Mutating a helical minibinder against a Sphingobium transcriptional regulator

The target was a winged helix-turn-helix transcriptional regulator from Sphingobium, possibly a single domain of the protein. Its binding site was a largely helical surface, rich in phenylalanine and bordered by charged residues.

Target sequence: MSLEMREWSRGSDTAGRDDNWPFIGSGIKTSAGTRMQGDSRQILAEKVQRFCALRQDGFDGIIHDAPFNLLIDMFLSECKGRRVSVGDACLASRAPQTTALRAIQMLVDDGTIERVGDASDNRRKLLLLTAKGREQIVRFIDRFAALGGF

Starting binder, 67 residues: SSIIRELIKFASILARMLEELIEEIIDADEDEDATKDKIFELIILSNAYINTAKEIIILIKKEIKEQ

Computed backbone of the complex, before any changes:
């Protein structure tokens, strides 16, 4: 059941074609035609992620920043076709493991991300953005760009 | 320093995003779930702003002390 969501079965391999990725539609811009991975949203999200990394000194117990860091990284991972394990998410949050796990649970409870699993335990511990979560991140990136972000 | 300048730019944009989101919440006549979603976003952005401001202050104090 759940492996079919992970197998990207549309290509018989792991998303062998990018033309059917729903969020790659942003990389295929309506204005000027097709853009593969150099989406302007991806570039801006990378800049935001670098700014978040600059705030490392003296931060402890920054639980709410862990959700923000995680969402940015999950968006970037989708842009790049990368799987996100719980372990990957903890590293991306830039917080201690217990804080990161709590942020993951907060985002799951809010419906922003979801856990994907099957009978294979490790494969079922992957995280995906929901449509709601993707909308939130895209909205953030678009507002950031409109306000002269970077 | 250039790091401080970049963080100030980042913080200023976050502050403007917060202002816009607050106005959106005040002006919207939406159901409880839609309002909760926007408040959740507001909390996340507010913490990002506060933590960016903290880092700016820490870095400025470091530069003053090292002069």
């Amino acid at each position: 059941m759940s492996l079919e969501m992970r197998e990207w079965s549309r290509g018989s391999d792991t998303a062998g074609r990018d033309d059917n990725w729903p969020f790659i539609g942003s990389g295929i811009k309506t204005s000027a035609g097709t853009r593969m991975q150099g989406d302007s949203r991806q570039i801006l999200a990378e800049k935001v992620q670098r700014f978040c990394a600059l705030r490392q000194d003296g931060f402890d117990g920054i639980i709410h920043d862990a959700p923000f860091n995680l969402l940015i990284d999950m968006f970037l991972s989708e842009c790049k076709g990368r799987r996100v394990s719980v372990g990957d998410a903890c590293l991306a949050s830039r917080a201690p493991q217990t804080t990161a796990l709590r942020a993951i649970q907060m985002l799951v409870d809010d419906g922003t991300i979801e856990r994907v699993g099957d009978a294979s335990d490790n494969r079922r511990k992957l995280l995906l953005l929901t449509a709601k979560g993707r909308e939130q991140i895209v909205r953030f990136i678009d507002r950031f760009a409109a306000l002269g972000g970077f | 320093s250039s790091i401080i300048r970049e963080l100030i730019k980042f913080a200023s944009i976050l502050a403007r995003m917060l202002e816009e989101l607050i106005e959106e919440i005040i002006d919207a006549d939406e159901d409880e779930d839609a309002t909760k979603d926007k408040i959740f976003e507001l909390i996340i952005l507010s913490n990002a702003y506060i933590n960016t401001a903290k880092e700016i202050i820490i870095l400025i104090k470091k530069e003053i002390k090292e002069q």

The binder's first helix lay against target F51, F140, F144 and L147, and its second against target R55, F59, D65 and F68. Each variant was compared with the reference, the best design up to that point. All structures and outcomes here are model predictions, untested by experiment.

With M17A and N47E, the binder was predicted to bind less tightly. Binder M17 had packed against target F140, R143, F144 and L147, while N47 only grazed target H64 and D65. Alanine would fill little of methionine's space, and glutamate might repel D65. No reliable bound structure emerged to test either explanation.

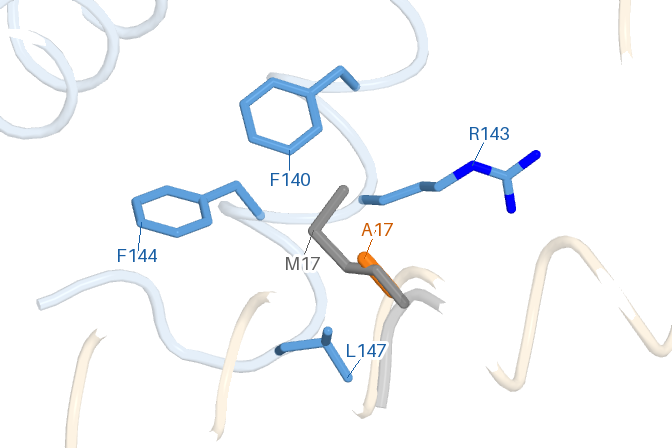
M17A beside target F140, R143, F144 and L147, with the old side chain gray, the new one orange and target residues blue. Each close-up shows one of several predicted models, with close polar atoms joined by dashes; a bond that most other predictions lack is treated as absent in the text.

L45N and K62E reduced predicted binding and left the binder's placement uncertain. Binder L45 had rested on target F140, whereas K62 had no stable contact. A polar amide was probably a poor substitute for leucine against an aromatic ring.

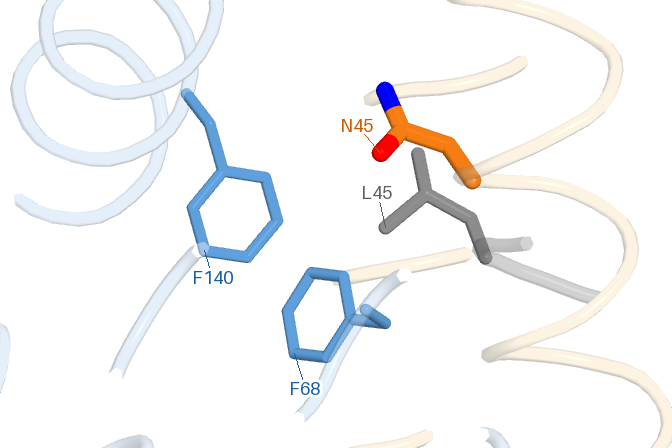
L45N near target F68 and F140.

E24L and K62L left the predicted hold much looser, with no dependable complex. Binder E24 had formed a salt bridge with target R143, which leucine cannot do. That loss seemed the likelier cause, since K62 lay outside the steady interface.

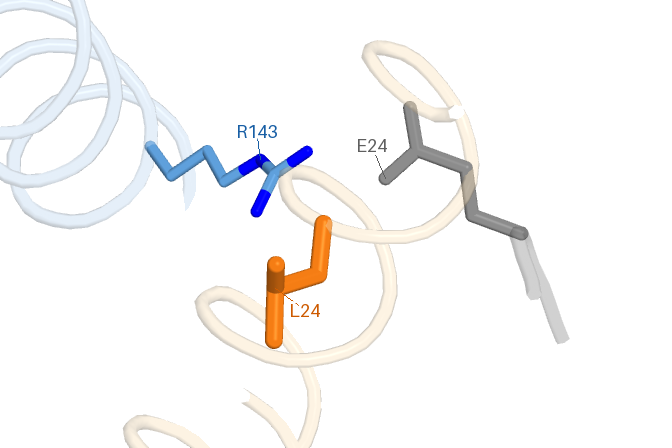
E24L near target R143, with the variant overlaid on the earlier pose.

With I3M and L45Y, the modelled binding was weaker and its geometry unresolved. Binder I3 had only brushed target L54. Tyrosine at position 45 may have been too bulky or polar for leucine's place against target F140.

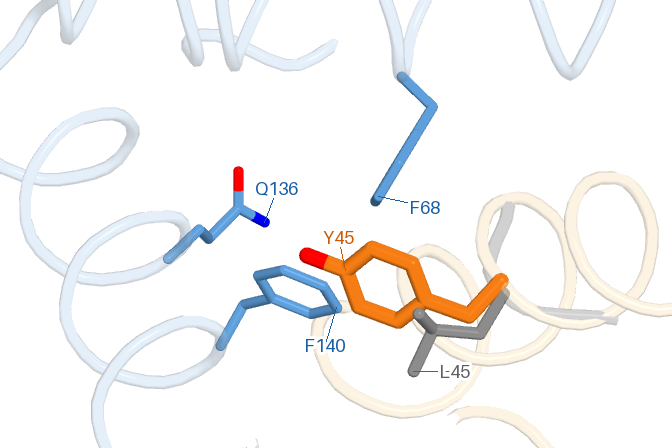
L45Y near target F68, Q136 and F140, with the variant overlaid on the earlier pose.

M17V and T52D sharply reduced predicted binding, and no convincing complex formed. Binder T52 had packed against target R55 and hydrogen-bonded to it. Aspartate could in principle pair with arginine, but might have been repelled by nearby target D65. The shortening at position 17 was not tested separately.

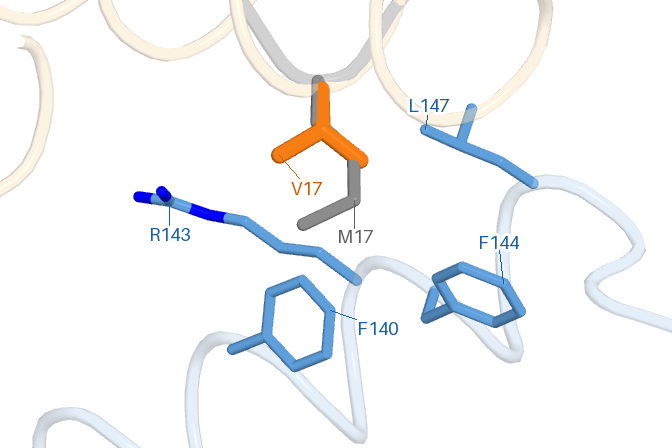
M17V beside target F140, R143, F144 and L147, with the variant overlaid on the earlier pose.

M17V and A48S tightened the predicted hold, and this variant became the reference. Binder V17 lost target F144 but kept F140, R143 and L147. Binder S48 retained a backbone hydrogen bond to target R55, and its side chain now bonded to D65, a suitable partner for a small hydroxyl. Valine was evidently acceptable at position 17, which cast suspicion on T52D in the preceding variant.

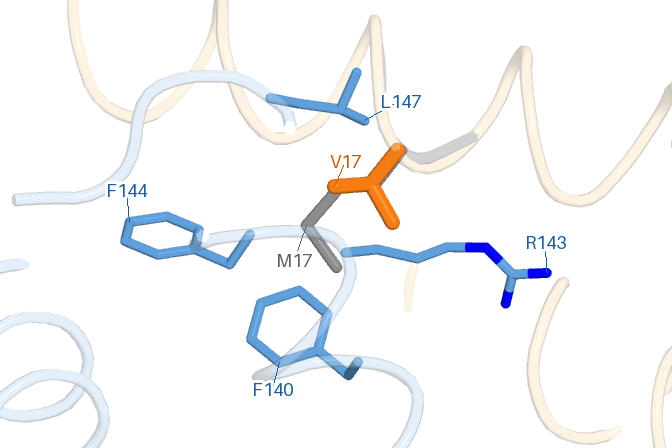
M17V beside target F140, R143, F144 and L147, with the old binder overlaid on the new pose.

With I3H and K54W, the binder was expected to bind far less tightly and could not be placed reliably. Binder I3 had made only marginal contact, but K54 had packed against target I63. A rigid indole may not have fitted where a flexible lysine did.

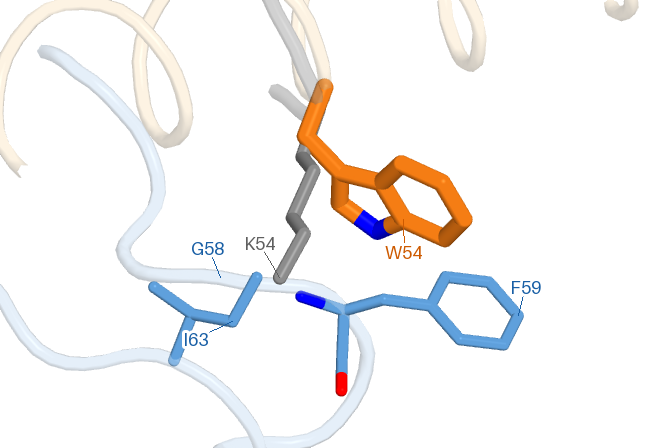
K54W near target G58, F59 and I63.

E41K and E55L greatly reduced predicted binding, leaving no trustworthy complex. Binder E41 had packed against target Q136 and paired with R139, so lysine would put like charges together. This was a more obvious liability than leucine at position 55, where glutamate had lain against target R55 and F59.

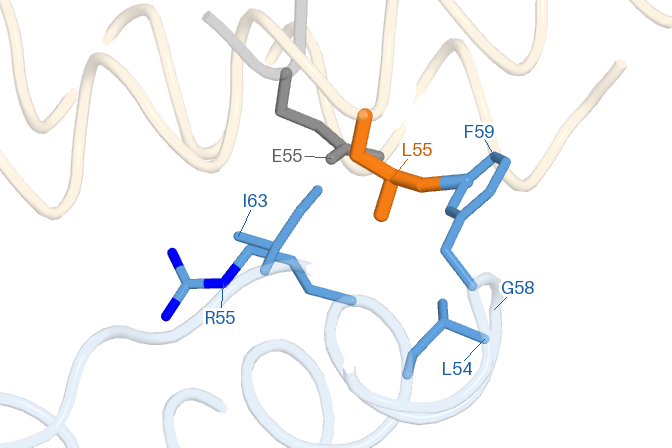
E55L near target R55, F59 and I63.

E24Y and E55V left the modelled hold much looser and the binding mode undefined. Tyrosine removed the charge that paired with target R143, the same salt bridge given up by E24L. Any effect of valine against target R55 and F59 could not be separated from that loss.

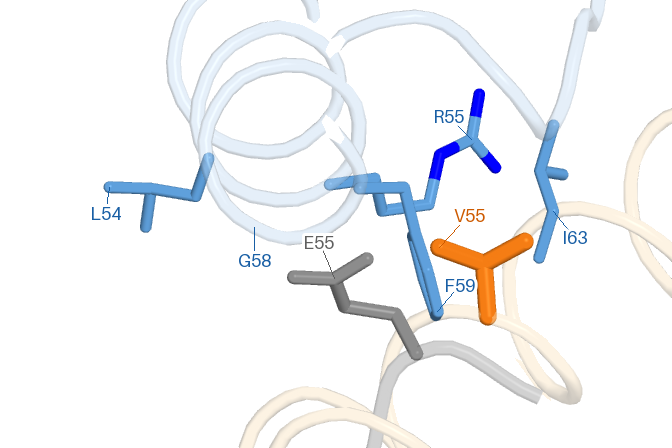
E55V near target R55, F59 and I63, with the variant overlaid on the earlier pose.

With V17A and F40Y, predicted binding was far weaker, without a credible bound structure. Alanine again trimmed the side chain facing target F140, R143 and L147. Binder F40 had packed against target L107 and D110, where an added hydroxyl may have lacked room.

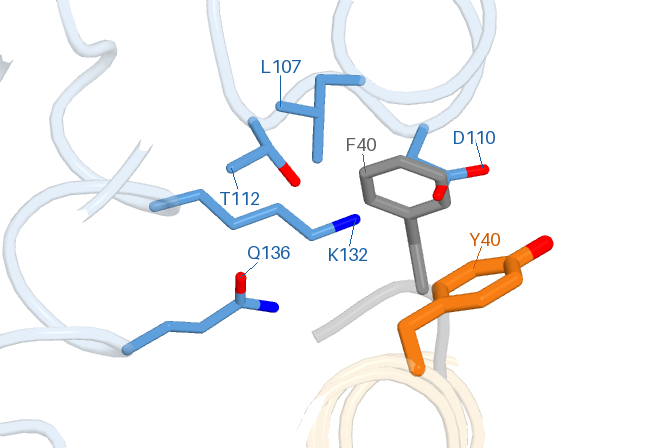
F40Y near target L107, D110 and K132.

L45F, S48N, I58Y and I60F together cut predicted binding heavily, and the complex became uncertain. Binder I58 and I60 had no steady target contacts. L45 had packed against target F68 and F140, and S48 had bonded to R55 and D65, so enlarging both could have crowded the center of the interface.

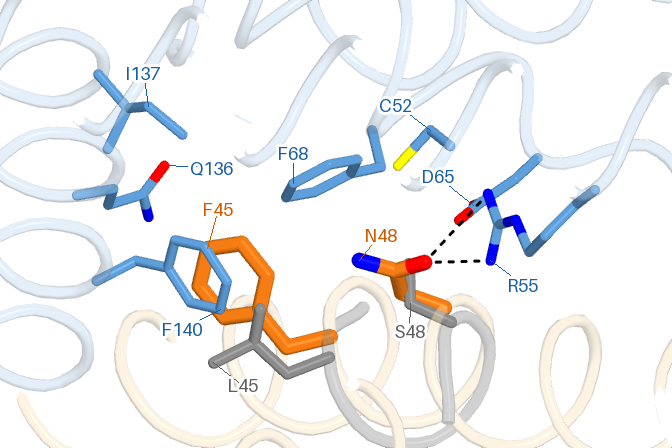
S48N and L45F near target R55, D65, F68 and F140.

S1A and S48E left the predicted hold far looser, with no settled placement. Binder S1 had no lasting contact. Glutamate at position 48 replaced a hydrogen-bond donor to target D65 with a longer, like-charged group, a plausible cause of the decline.

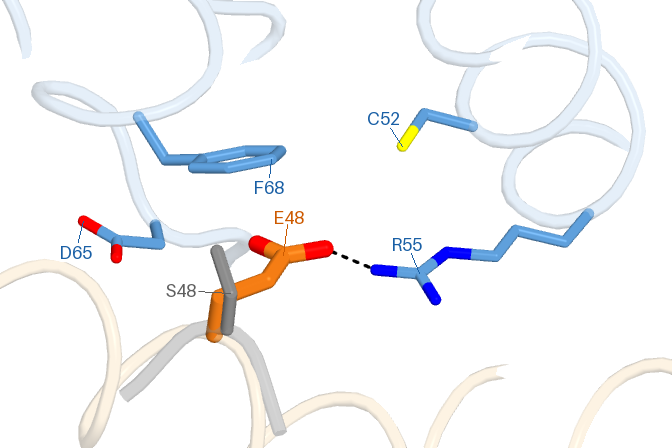
S48E near target R55, D65 and F68.

With L21F and L45T, the binder was predicted to bind much less tightly, again without a clear pose. Binder L21 had scarcely reached target R143. Threonine, shorter and more polar than leucine, probably covered target F68 and F140 poorly.

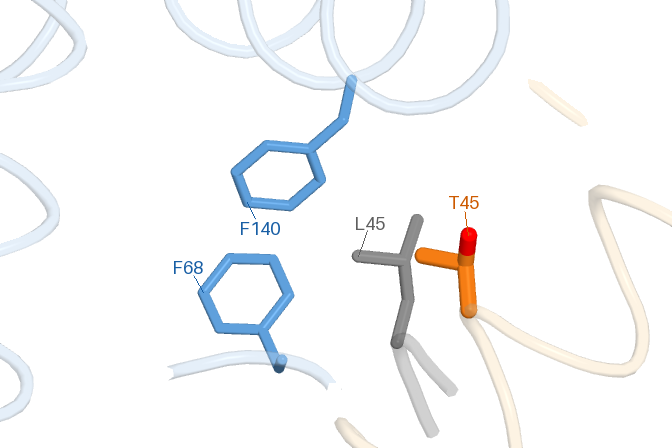
L45T near target F68 and F140.

I3R, E6L, I13V and E55I greatly boosted predicted binding, and all four entered the reference. Binder R3 packed against target L54 and hydrogen-bonded to the backbone of L54 and D57. Binder L6 kept target F51 and L54, now offering them a wholly nonpolar side chain, while V13 kept F144 but lost G149. Binder I55 added target I63 to R55 and F59. Better-matched hydrophobic surfaces and new hydrogen bonds could both have contributed, but no mutation was isolated.

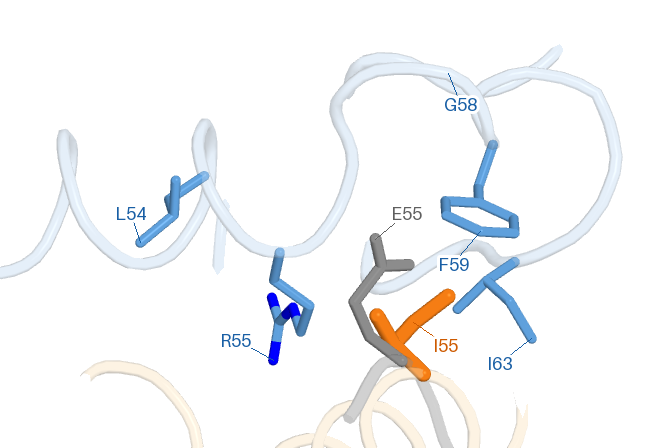
E55I near target R55, F59 and I63.

L45A and S48K left the modelled hold much looser and yielded no reliable complex. Alanine withdrew most of the side chain touching target F68 and F140. Binder S48 had by then been bonding to target R55 and D65 and touching F68. Lysine might have complemented D65, but was probably too long and would have approached the positive R55.

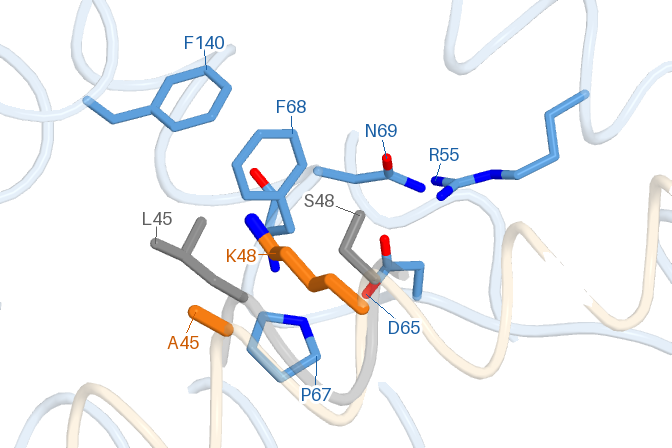
S48K and L45A near target R55, D65, F68 and F140, with the variant overlaid on the earlier pose.

With F10L and L21S, predicted binding was far weaker. Binder F10 had spanned target V48, F51, F144 and F150, whereas L10 reached only F51. Position 21 remained marginal, with serine grazing target R139 and R143. The loss of broad aromatic packing was the likelier explanation, and a new salt bridge from binder E24 to target R139 did not make up the deficit.

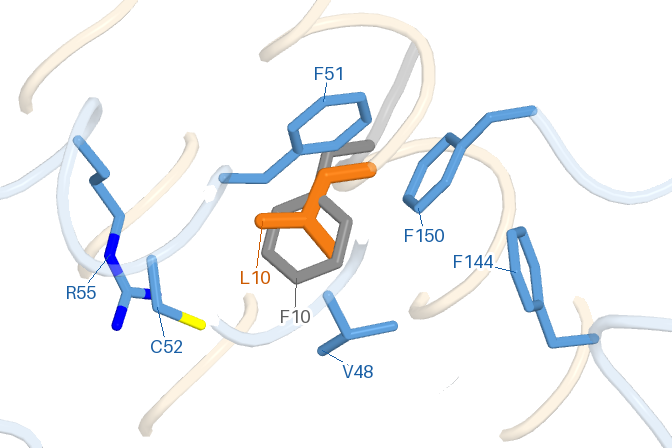
F10L among target V48, F51, F144 and F150.

S48L and I55D reduced predicted binding. Binder L48 packed against target D65 and F68 but lost serine's hydrogen bonds. Binder D55 gained a salt bridge with target R55 and lost I63, while R3 also lost contacts with target L54 and D57. The new charge pair apparently could not offset these losses.

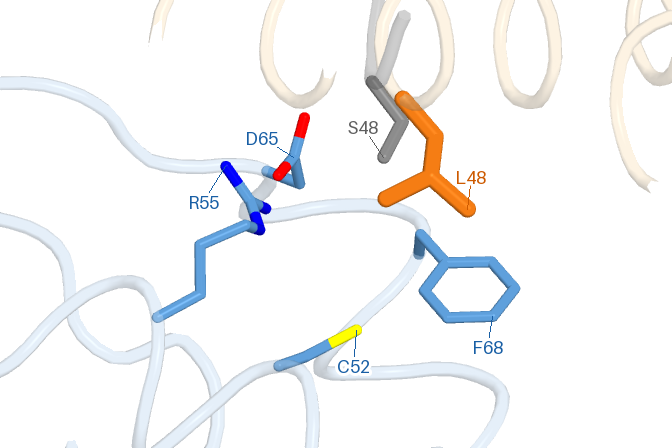
S48L near target R55, D65 and F68.

I39T and I55A left the predicted hold tighter and were carried into the reference. Position 39 had no steady target contact before or after. Binder A55 kept target R55 and F59 and exchanged I63 for G58. Binder N51 gained packing against target F59 and a hydrogen bond to D65, and R3 traded its backbone bonds for a salt bridge with target D57. The smaller alanine may have let the helix settle closer, though I39T could also have mattered.

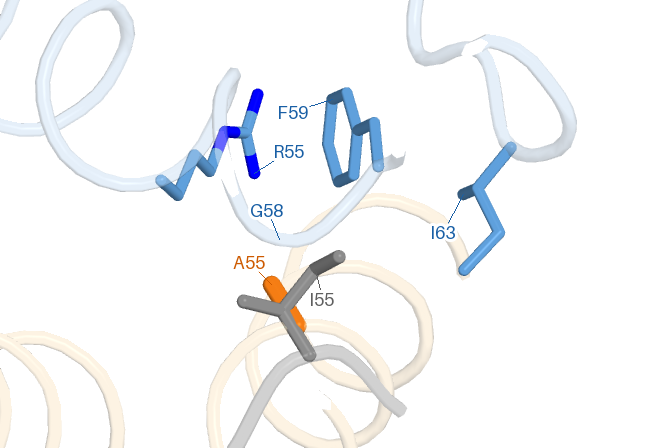
I55A near target R55, G58, F59 and I63.

With D27E and E66S, the binder was predicted to bind less tightly. Neither position made steady contact with the target, before or after. Elsewhere, binder R3 reverted from its salt bridge to backbone bonds, F10 lost target F144, and R16 lost a hydrogen bond to the backbone of target L147. The contacts did not reveal how such remote mutations produced these shifts.

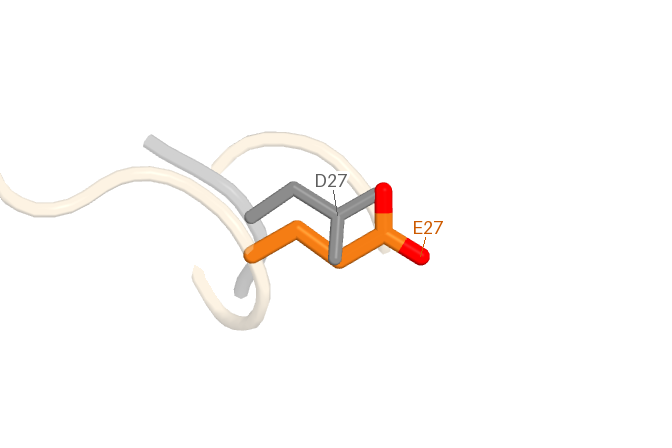
D27E, with no target residue close enough to be drawn.

The best design was therefore the variant that introduced I39T and I55A. Relative to the start it carried I3R, E6L, I13V, M17V, I39T, A48S and E55A, and it was predicted to bind far better, through a confidently modelled interface.

Final sequence: SSRIRLLIKFASVLARVLEELIEEIIDADEDEDATKDKTFELIILSNSYINTAKAIIILIKKEIKEQ

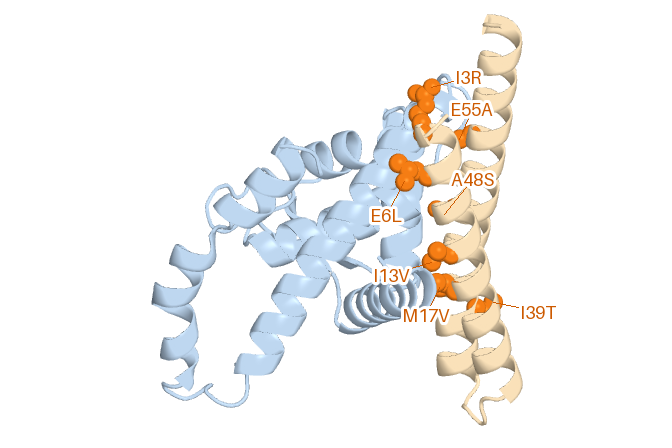
The final complex, with the target pale blue, the binder pale orange and side chains that differ from the start shown as orange spheres.

For this target, the predictions favored nonpolar packing flanked by matched charges, although the grouping of mutations made each assignment an inference. On the binder's first helix, they favored phenylalanine at 10 against target V48, F51 and F144, leucine at 6 against F51 and L54, and valine at 13 and 17 along the surface from F140 to L147. On the second, they favored phenylalanine at 40 against target L107, leucine at 45 against F68 and F140, and a small nonpolar residue at 55 against G58 and F59. The preferred polar partners were serine at 48 and threonine at 52 for the target's R55 and D65 region, arginine at 3 for D57, and glutamates at 24 and 41 for R143 and R139.

The changes to avoid were those found only in variants with weaker predicted binding: replacing binder L45, enlarging S48, shrinking F10, cutting position 17 to alanine, removing the negative charge at 24 or 41, adding one at 52, and adding bulk at 40 or 54.